# Mutating an antibody Fv against a DUF4286 family protein

The target is a DUF4286 family protein: MAIVQRRVFYGKVGAADELVGWANEMYALIKTHNPSISYRVMSDHQSGRTDRVVAEIEVDSLADLDSMLSSLMEDEDLNAKFGEHFGKLGNLIEYAEVEQWTIH

The starting Fv, with heavy (HC) and light (LC) chains each numbered sequentially: VH: QVQLVQSGAEVKKPGASVKVSCKASGYTFKNYDINWMRQAPGQGLEWMGWILPRWKATTYADKFQGRVTFTLDTSISTAYMELSRLRSDDTAVYYCARPTEEFFFSSPLDIWGQGTLVTVSS VL: DVVMTQSPLSLPVTLGQPASISCRSSQSRPEDYAEKRLHWYLQKPGQSPQLLIYEASNRASGVPDRFSGSGSGTDFTLKISRVEAEDVGVYYCMQMRANSVTFGQGTKLEIK

Structure prediction before any mutation:
Amino acid sequence: MAIVQRRVFYGKVGAADELVGWANEMYALIKTHNPSISYRVMSDHQSGRTDRVVAEIEVDSLADLDSMLSSLMEDEDLNAKFGEHFGKLGNLIEYAEVEQWTIH
Amino acid sequence: QVQLVQSGAEVKKPGASVKVSCKASGYTFKNYDINWMRQAPGQGLEWMGWILPRWKATTYADKFQGRVTFTLDTSISTAYMELSRLRSDDTAVYYCARPTEEFFFSSPLDIWGQGTLVTVSS
Amino acid sequence: DVVMTQSPLSLPVTLGQPASISCRSSQSRPEDYAEKRLHWYLQKPGQSPQLLIYEASNRASGVPDRFSGSGSGTDFTLKISRVEAEDVGVYYCMQMRANSVTFGQGTKLEIK
């Protein structure tokens, strides 16, 4: 059964657009090297959670996700890009949550 | 069981460097960041930074930027903290710790190493 | 940077009596979800810190129900309803952000 890993980023005031960009860049890099995955990035649509951004990635299993990420680590240039990218995240959010969901 | 085991106590002279190891077991090493803290004798806890093994991403607290380096040996599930140009006020117990959740920067630190005493004296 | 200020710094308590420790953030305004980033640790003599309360009010596994946490915004409180001998140690509040971790100065609890 497929799994969705859902990340909820609680952004600093005014950070939503940058968070959306950050998340899209992150998951696009993963998809480029693993074309069969699907992901989406969502921001608040007039519900009052202005700087909350949600990103979801659908995988066949968490083990497959771990393998995909491990393969990305083997590329030193790509690994450095992820490191720089994660450095930006701390300036954009107050905190984050992760959830795993089973698709039936 | 999940645990972090640190290297033994060290005595150093001012101006030297020290490298403390933190060996992880009982969990998938690359999926959890490793945080480093220190505690001077009779003082509170002070955060030094973290490293995320999967991407070798690092953040260093401003106070230690330029003197501390975090490295890894993933083949033996071990993280290292190296502090250079030691001063007497670097005498402290150094701790590694990992958070409760994979790939989280905001979750609490629930697994701590036993601590490594580093003494800097002439 | 955010500073976490604990009060009191020294807390002598008679065995069996209640204790209360306050933690205040230096943030200039209330933050949404501040409770999610606020944790409490106990460092018993000669030991590594251990997680006591997470996300302001949730007891960690194995923590007795005489410990409770509360608060929101910039003001948080740890309470012990009846202090026991094994509660001796230094209590730290900690705020965890994505790229920064800040501890309070610590509160040393002693039996008087």

Every structure and binding outcome here is predicted by computation, and none is measured.

## HC Phe104Lys + LC Asn99Glu

Does this mutant hold the target as well as the starting Fv, our first working design?

Result: Yes, just as well by prediction, and neither mutation is kept. HC 104 trades target Ala96 and Val98 for Glu97. LC 99 gives up target Gly90 and Asn91 for a salt bridge with Lys12, so gains may offset losses.

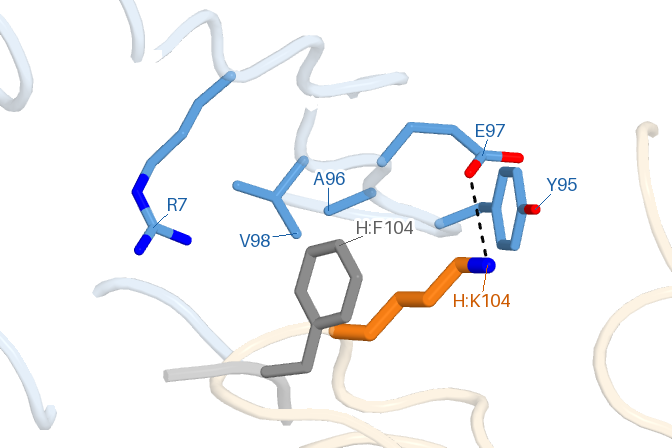
HC Phe104Lys near target Ala96, Glu97 and Val98, with the old side chain gray, the new one orange and target residues blue. Dashes in these pictures mark polar contacts in a single prediction; the text goes by what most predictions agree on, which may be fewer bonds.

## HC Phe103Asp + LC Arg97Gln

Could this pair cost the binder some grip?

Result: No, the predicted grip is about the same, and the working design stands. HC 103 only grazes target Arg7 either way. LC 97 loses its salt bridge with target Glu94, which suggests that the bridge is dispensable.

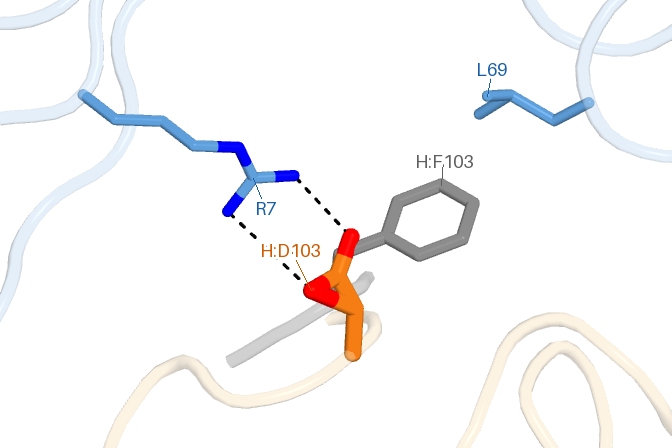
HC Phe103Asp beside target Arg7 and Leu69.

## HC Phe105Gln

Up, down or flat: how does glutamine here affect binding?

Result: Flat, as modelled, and it is not kept. The ring lies against target Phe86 and Leu89, whereas glutamine meets Val98. A new backbone hydrogen bond between HC Ser106 and target Ala96 may compensate.

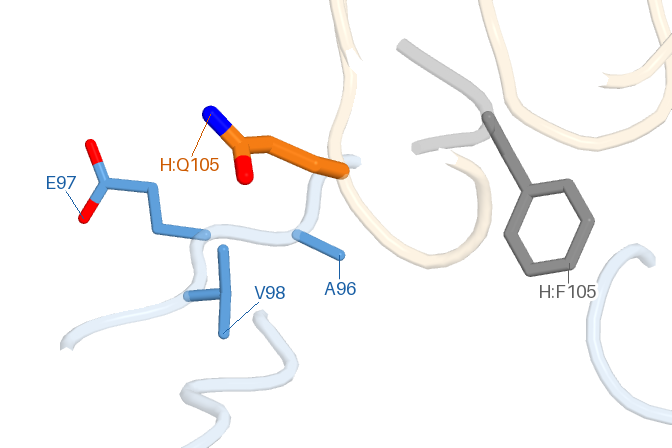
HC Phe105Gln near target Ala96, Glu97 and Val98, with the old binder laid onto the new pose.

## HC Asn31Ser + HC Lys56Arg

Does the binder hold on as well with these mutations?

Result: Yes, about as well by prediction, and neither is adopted. Both sites are peripheral. HC 31 skims target Asp66 before and after, while HC 56 goes from brushing target Asn79 to having no lasting partner.

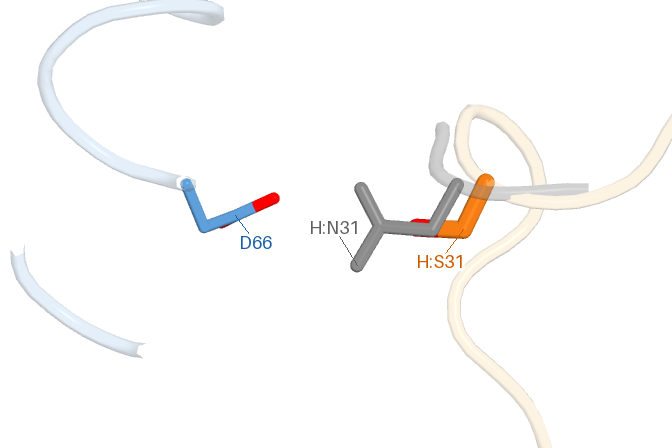
HC Asn31Ser beside target Asp66.

## LC Arg97Leu

Could leucine here loosen the grip?

Result: No, the predicted grip tightens, and this becomes the working design. Leucine rests against target Glu94 in place of the salt bridge. That glutamate also gains packing from LC Tyr33 and a backbone hydrogen bond with LC Ala98, so close fit seems to matter more here than charge pairing.

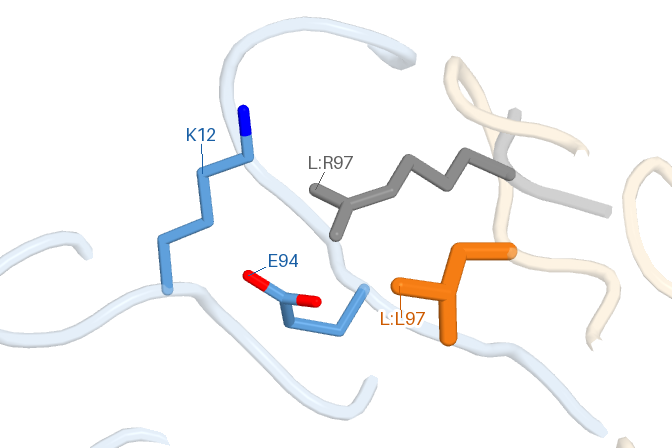
LC Arg97Leu beside target Lys12 and Glu94.

## HC Trp55Gln + LC Leu97Tyr

Does this pair send binding up, send it down or leave it flat?

Result: Far down in the prediction, so it is dropped. The mutations remove tryptophan's packing against target Phe82 and Phe86, and leucine's against Glu94. The mutant cannot be placed reliably, so its contacts are unknown.

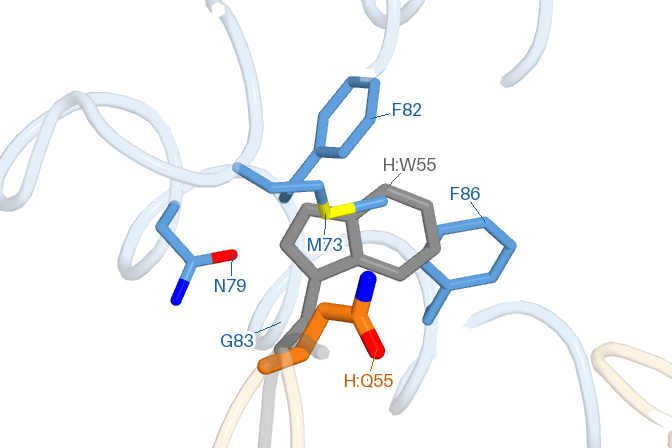
HC Trp55Gln near target Met73, Phe82 and Phe86.

## HC Trp55Leu + LC Asn99Gly

Does this mutant hold on as well as the working design?

Result: No, its predicted hold is far weaker, and it is set aside. No dependable pose emerges. Leucine may be too small to cover target Phe82 and Phe86, and glycine has no side chain to hydrogen-bond with the backbone of target Gly90. Either loss could be responsible.

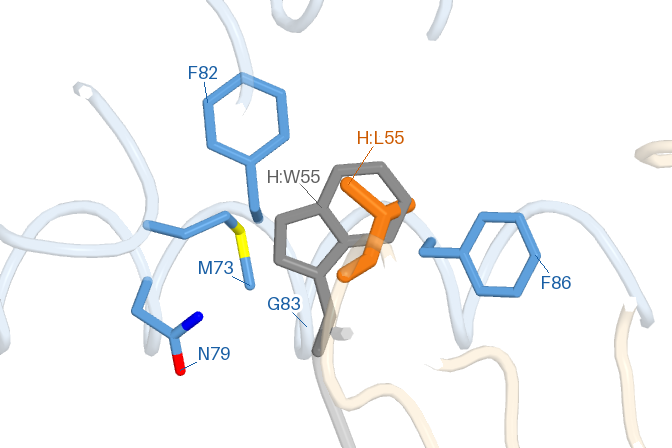
HC Trp55Leu near target Phe82, Gly83 and Phe86.

## HC Phe104Ile + LC Leu97Phe

Could these hydrophobic swaps cost some grip?

Result: Yes, the modelled grip loosens, and neither is kept. HC 104 leaves target Ala96 and Glu97 for Phe86, LC Phe97 hardly reaches target Glu94, and HC Arg54 loses target Met73. A ring may fit poorly at LC 97, although neither aromatic is tested alone.

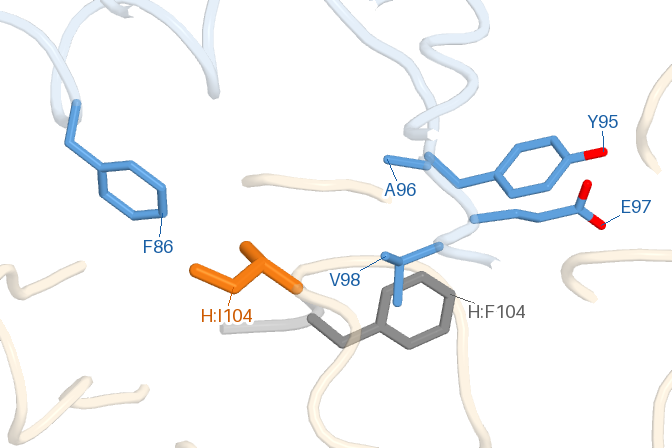
HC Phe104Ile among target Phe86, Ala96 and Glu97.

## HC Trp55Leu + LC Ala98His

Up, down or flat for this combination?

Result: Sharply down, as computed, and the working design stays. The mutant's placement is uncertain. Histidine may crowd the spot where LC Ala98 touches target Ile93 and pairs backbones with Glu94. Every mutant lacking HC Trp55 fares badly, which implicates that ring, though each carries a second mutation.

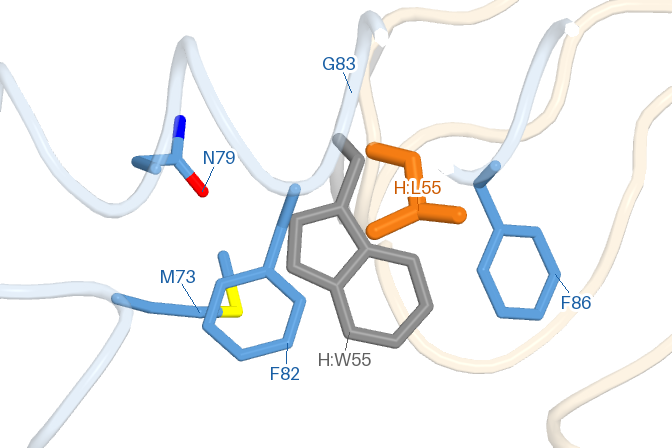
HC Trp55Leu near target Phe82 and Phe86, with the mutant laid onto the earlier design's pose.

## LC Asp32Gly + LC Asn99His

Is the hold as good with this pair?

Result: No, it is predicted to be much weaker, and both are discarded. Gone are the aspartate that forms a salt bridge with target Arg49 and the asparagine that hydrogen-bonds to target Gly90. With paired mutations and no trustworthy pose, we cannot divide the blame.

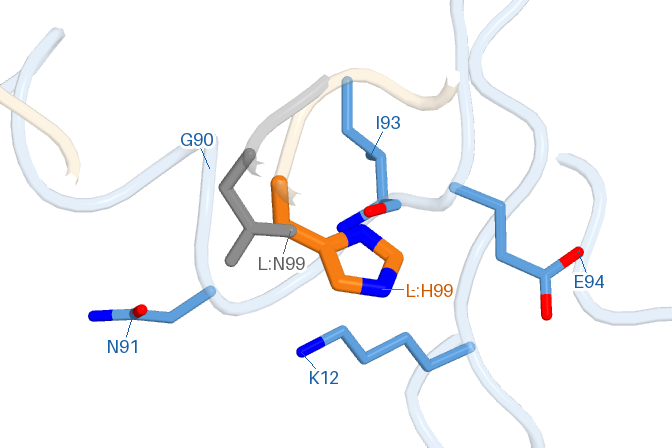
LC Asn99His near target Lys12, Gly90 and Asn91.

## HC Phe105Gln, with LC Leu97 in place

Could this mutation cost grip in its new background?

Result: Yes, the predicted grip loosens, so phenylalanine stays. Glutamine again exchanges target Phe86 and Leu89 for Val98, and HC Ser106 again bonds to target Ala96. These similar contacts do not explain the different outcome, but tolerance in one background evidently need not carry into another.

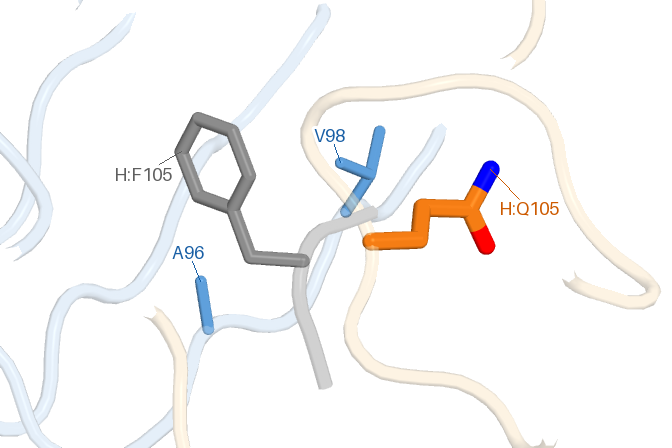
HC Phe105Gln near target Ala96 and Val98, with the old binder laid onto the new pose.

## LC Asn99Thr

Is binding up, down or flat with threonine?

Result: Down, by prediction, and asparagine stays. Threonine still touches target Gly90 but loses the hydrogen bond to its backbone. Elsewhere, target Glu94 loses LC Tyr33 and gains a salt bridge with LC Arg37. LC 99 may need a polar link, which the tolerated glutamate finds at target Lys12.

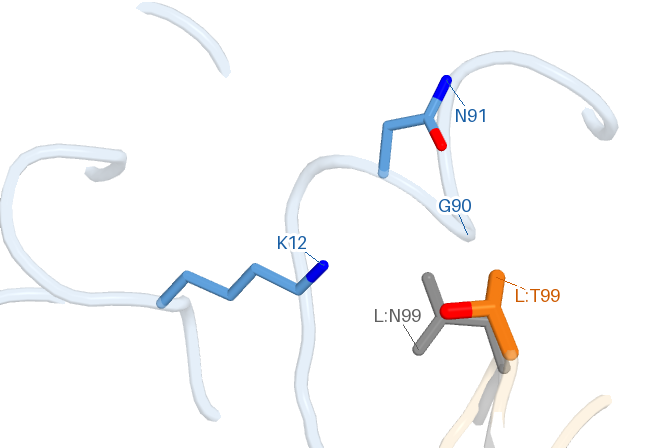
LC Asn99Thr beside target Lys12, Gly90 and Asn91.

## LC Arg37Ala

Does the binder hold on as well with this arginine cut back?

Result: Yes, and even better in the model, making this the working design. Arginine has no consistent target partner, whereas alanine sits against target Tyr95. LC Asp32 gains target Tyr10 and HC Ser106 bonds to target Ala96, although LC Leu97 loses target Glu94. Removing a long, unpaired side chain plausibly lets the loops settle closer.

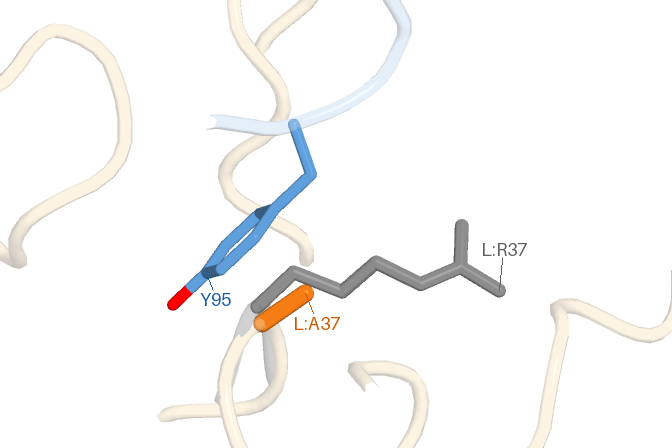
LC Arg37Ala beside target Tyr95.

## HC Phe104Asp + HC Ser106Ile

Could these CDR-H3 mutations weaken the grip?

Result: No, the computed grip tightens, and both enter the working design. HC 104 exchanges packing along target Tyr95 to Val98 for a backbone hydrogen bond with Ala96. Isoleucine loses serine's hydrogen bond but offers target Tyr95 a larger hydrophobic surface. LC Asn99 also gains bonds to target Lys12 and Asn91. Neither mutation can be credited alone.

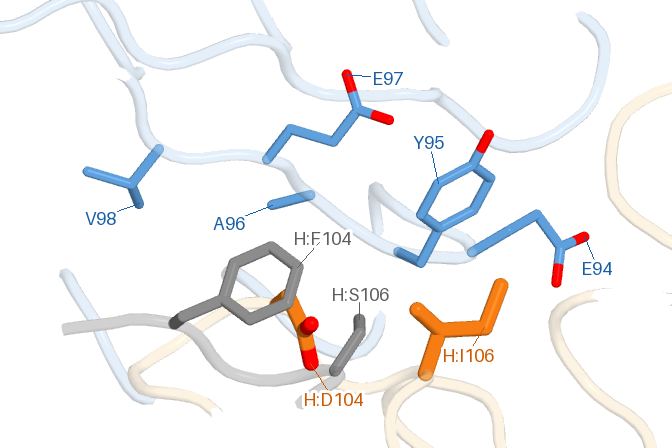
HC Phe104Asp + HC Ser106Ile along target Glu94 to Val98.

## HC Ala57Leu + HC Asp104Phe

Up, down or flat: what does this pair do?

Result: Up, as predicted, and both are kept. The pose shifts. HC 57 moves from target Gly83 and Phe86 to Phe86 and Gly87. The restored HC Phe104 now meets target Met73 and Phe86, with its backbone bonding to Arg7. HC Arg54 and HC Trp55 hydrogen-bond to target Asn79, while salt bridges to target Asp66 disappear. Fuller hydrophobic packing may outweigh that loss.

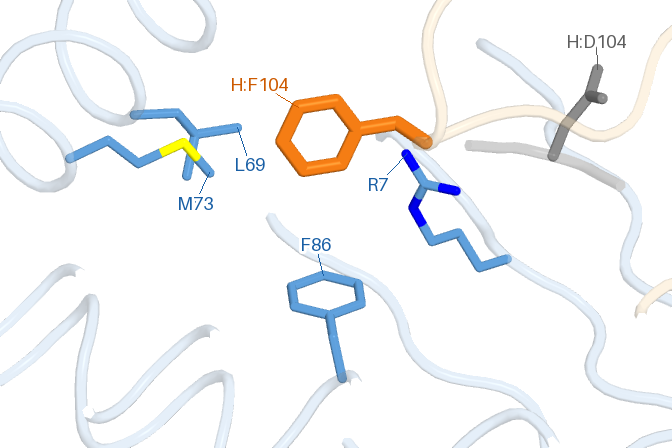
HC Asp104Phe near target Arg7, Met73 and Phe86, with the old binder laid onto the new pose.

## HC Ala57Leu + HC Ser106Ile + LC Arg37Ala + LC Arg97Leu

The best design carries these four net mutations and is predicted to bind far better than the start: VH: QVQLVQSGAEVKKPGASVKVSCKASGYTFKNYDINWMRQAPGQGLEWMGWILPRWKLTTYADKFQGRVTFTLDTSISTAYMELSRLRSDDTAVYYCARPTEEFFFISPLDIWGQGTLVTVSS VL: DVVMTQSPLSLPVTLGQPASISCRSSQSRPEDYAEKALHWYLQKPGQSPQLLIYEASNRASGVPDRFSGSGSGTDFTLKISRVEAEDVGVYYCMQMLANSVTFGQGTKLEIK

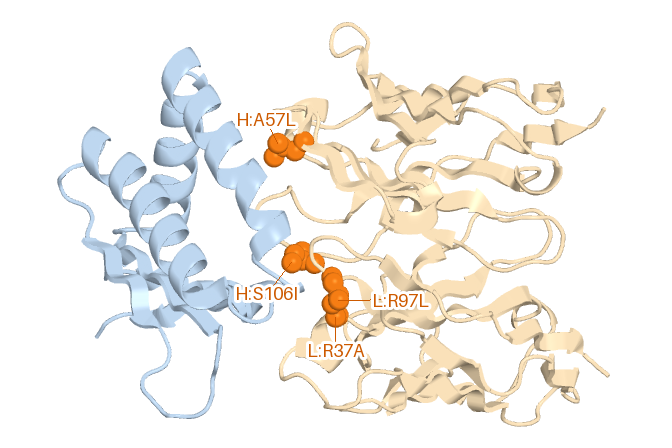
The final complex, with the target pale blue, the binder pale orange and side chains that differ from the start as orange spheres.

So what does this target want? On its helical patch of Met73, Phe82 and Phe86, the predictions favor large hydrophobic side chains: HC Trp55 above all, supported by HC Leu57 and HC Phe104, though position 104 accepts other chemistry.

Along the target's Ile93 to Val98 stretch, they favor close packing and backbone pairing. HC Ile106, LC Tyr33, LC Lys36 and a small LC Ala37 gather around target Tyr95, HC Phe105 covers target Val98, and LC Ala98 pairs with the backbone of target Glu94. Leucine is preferred at LC 97, even without a direct contact in the final pose. Polar links come from LC Asn99 to target Gly90, LC Asp32 to target Arg52 and HC Arg54 to target Asn79.

The predictions disfavor arginine at LC 37 or LC 97, threonine at LC 99 and, once LC Leu97 is present, glutamine at HC 105. Less certainly, since the evidence comes from paired mutations, they argue against replacing HC Trp55 or LC Asp32, or putting rings at LC 97 or LC 98.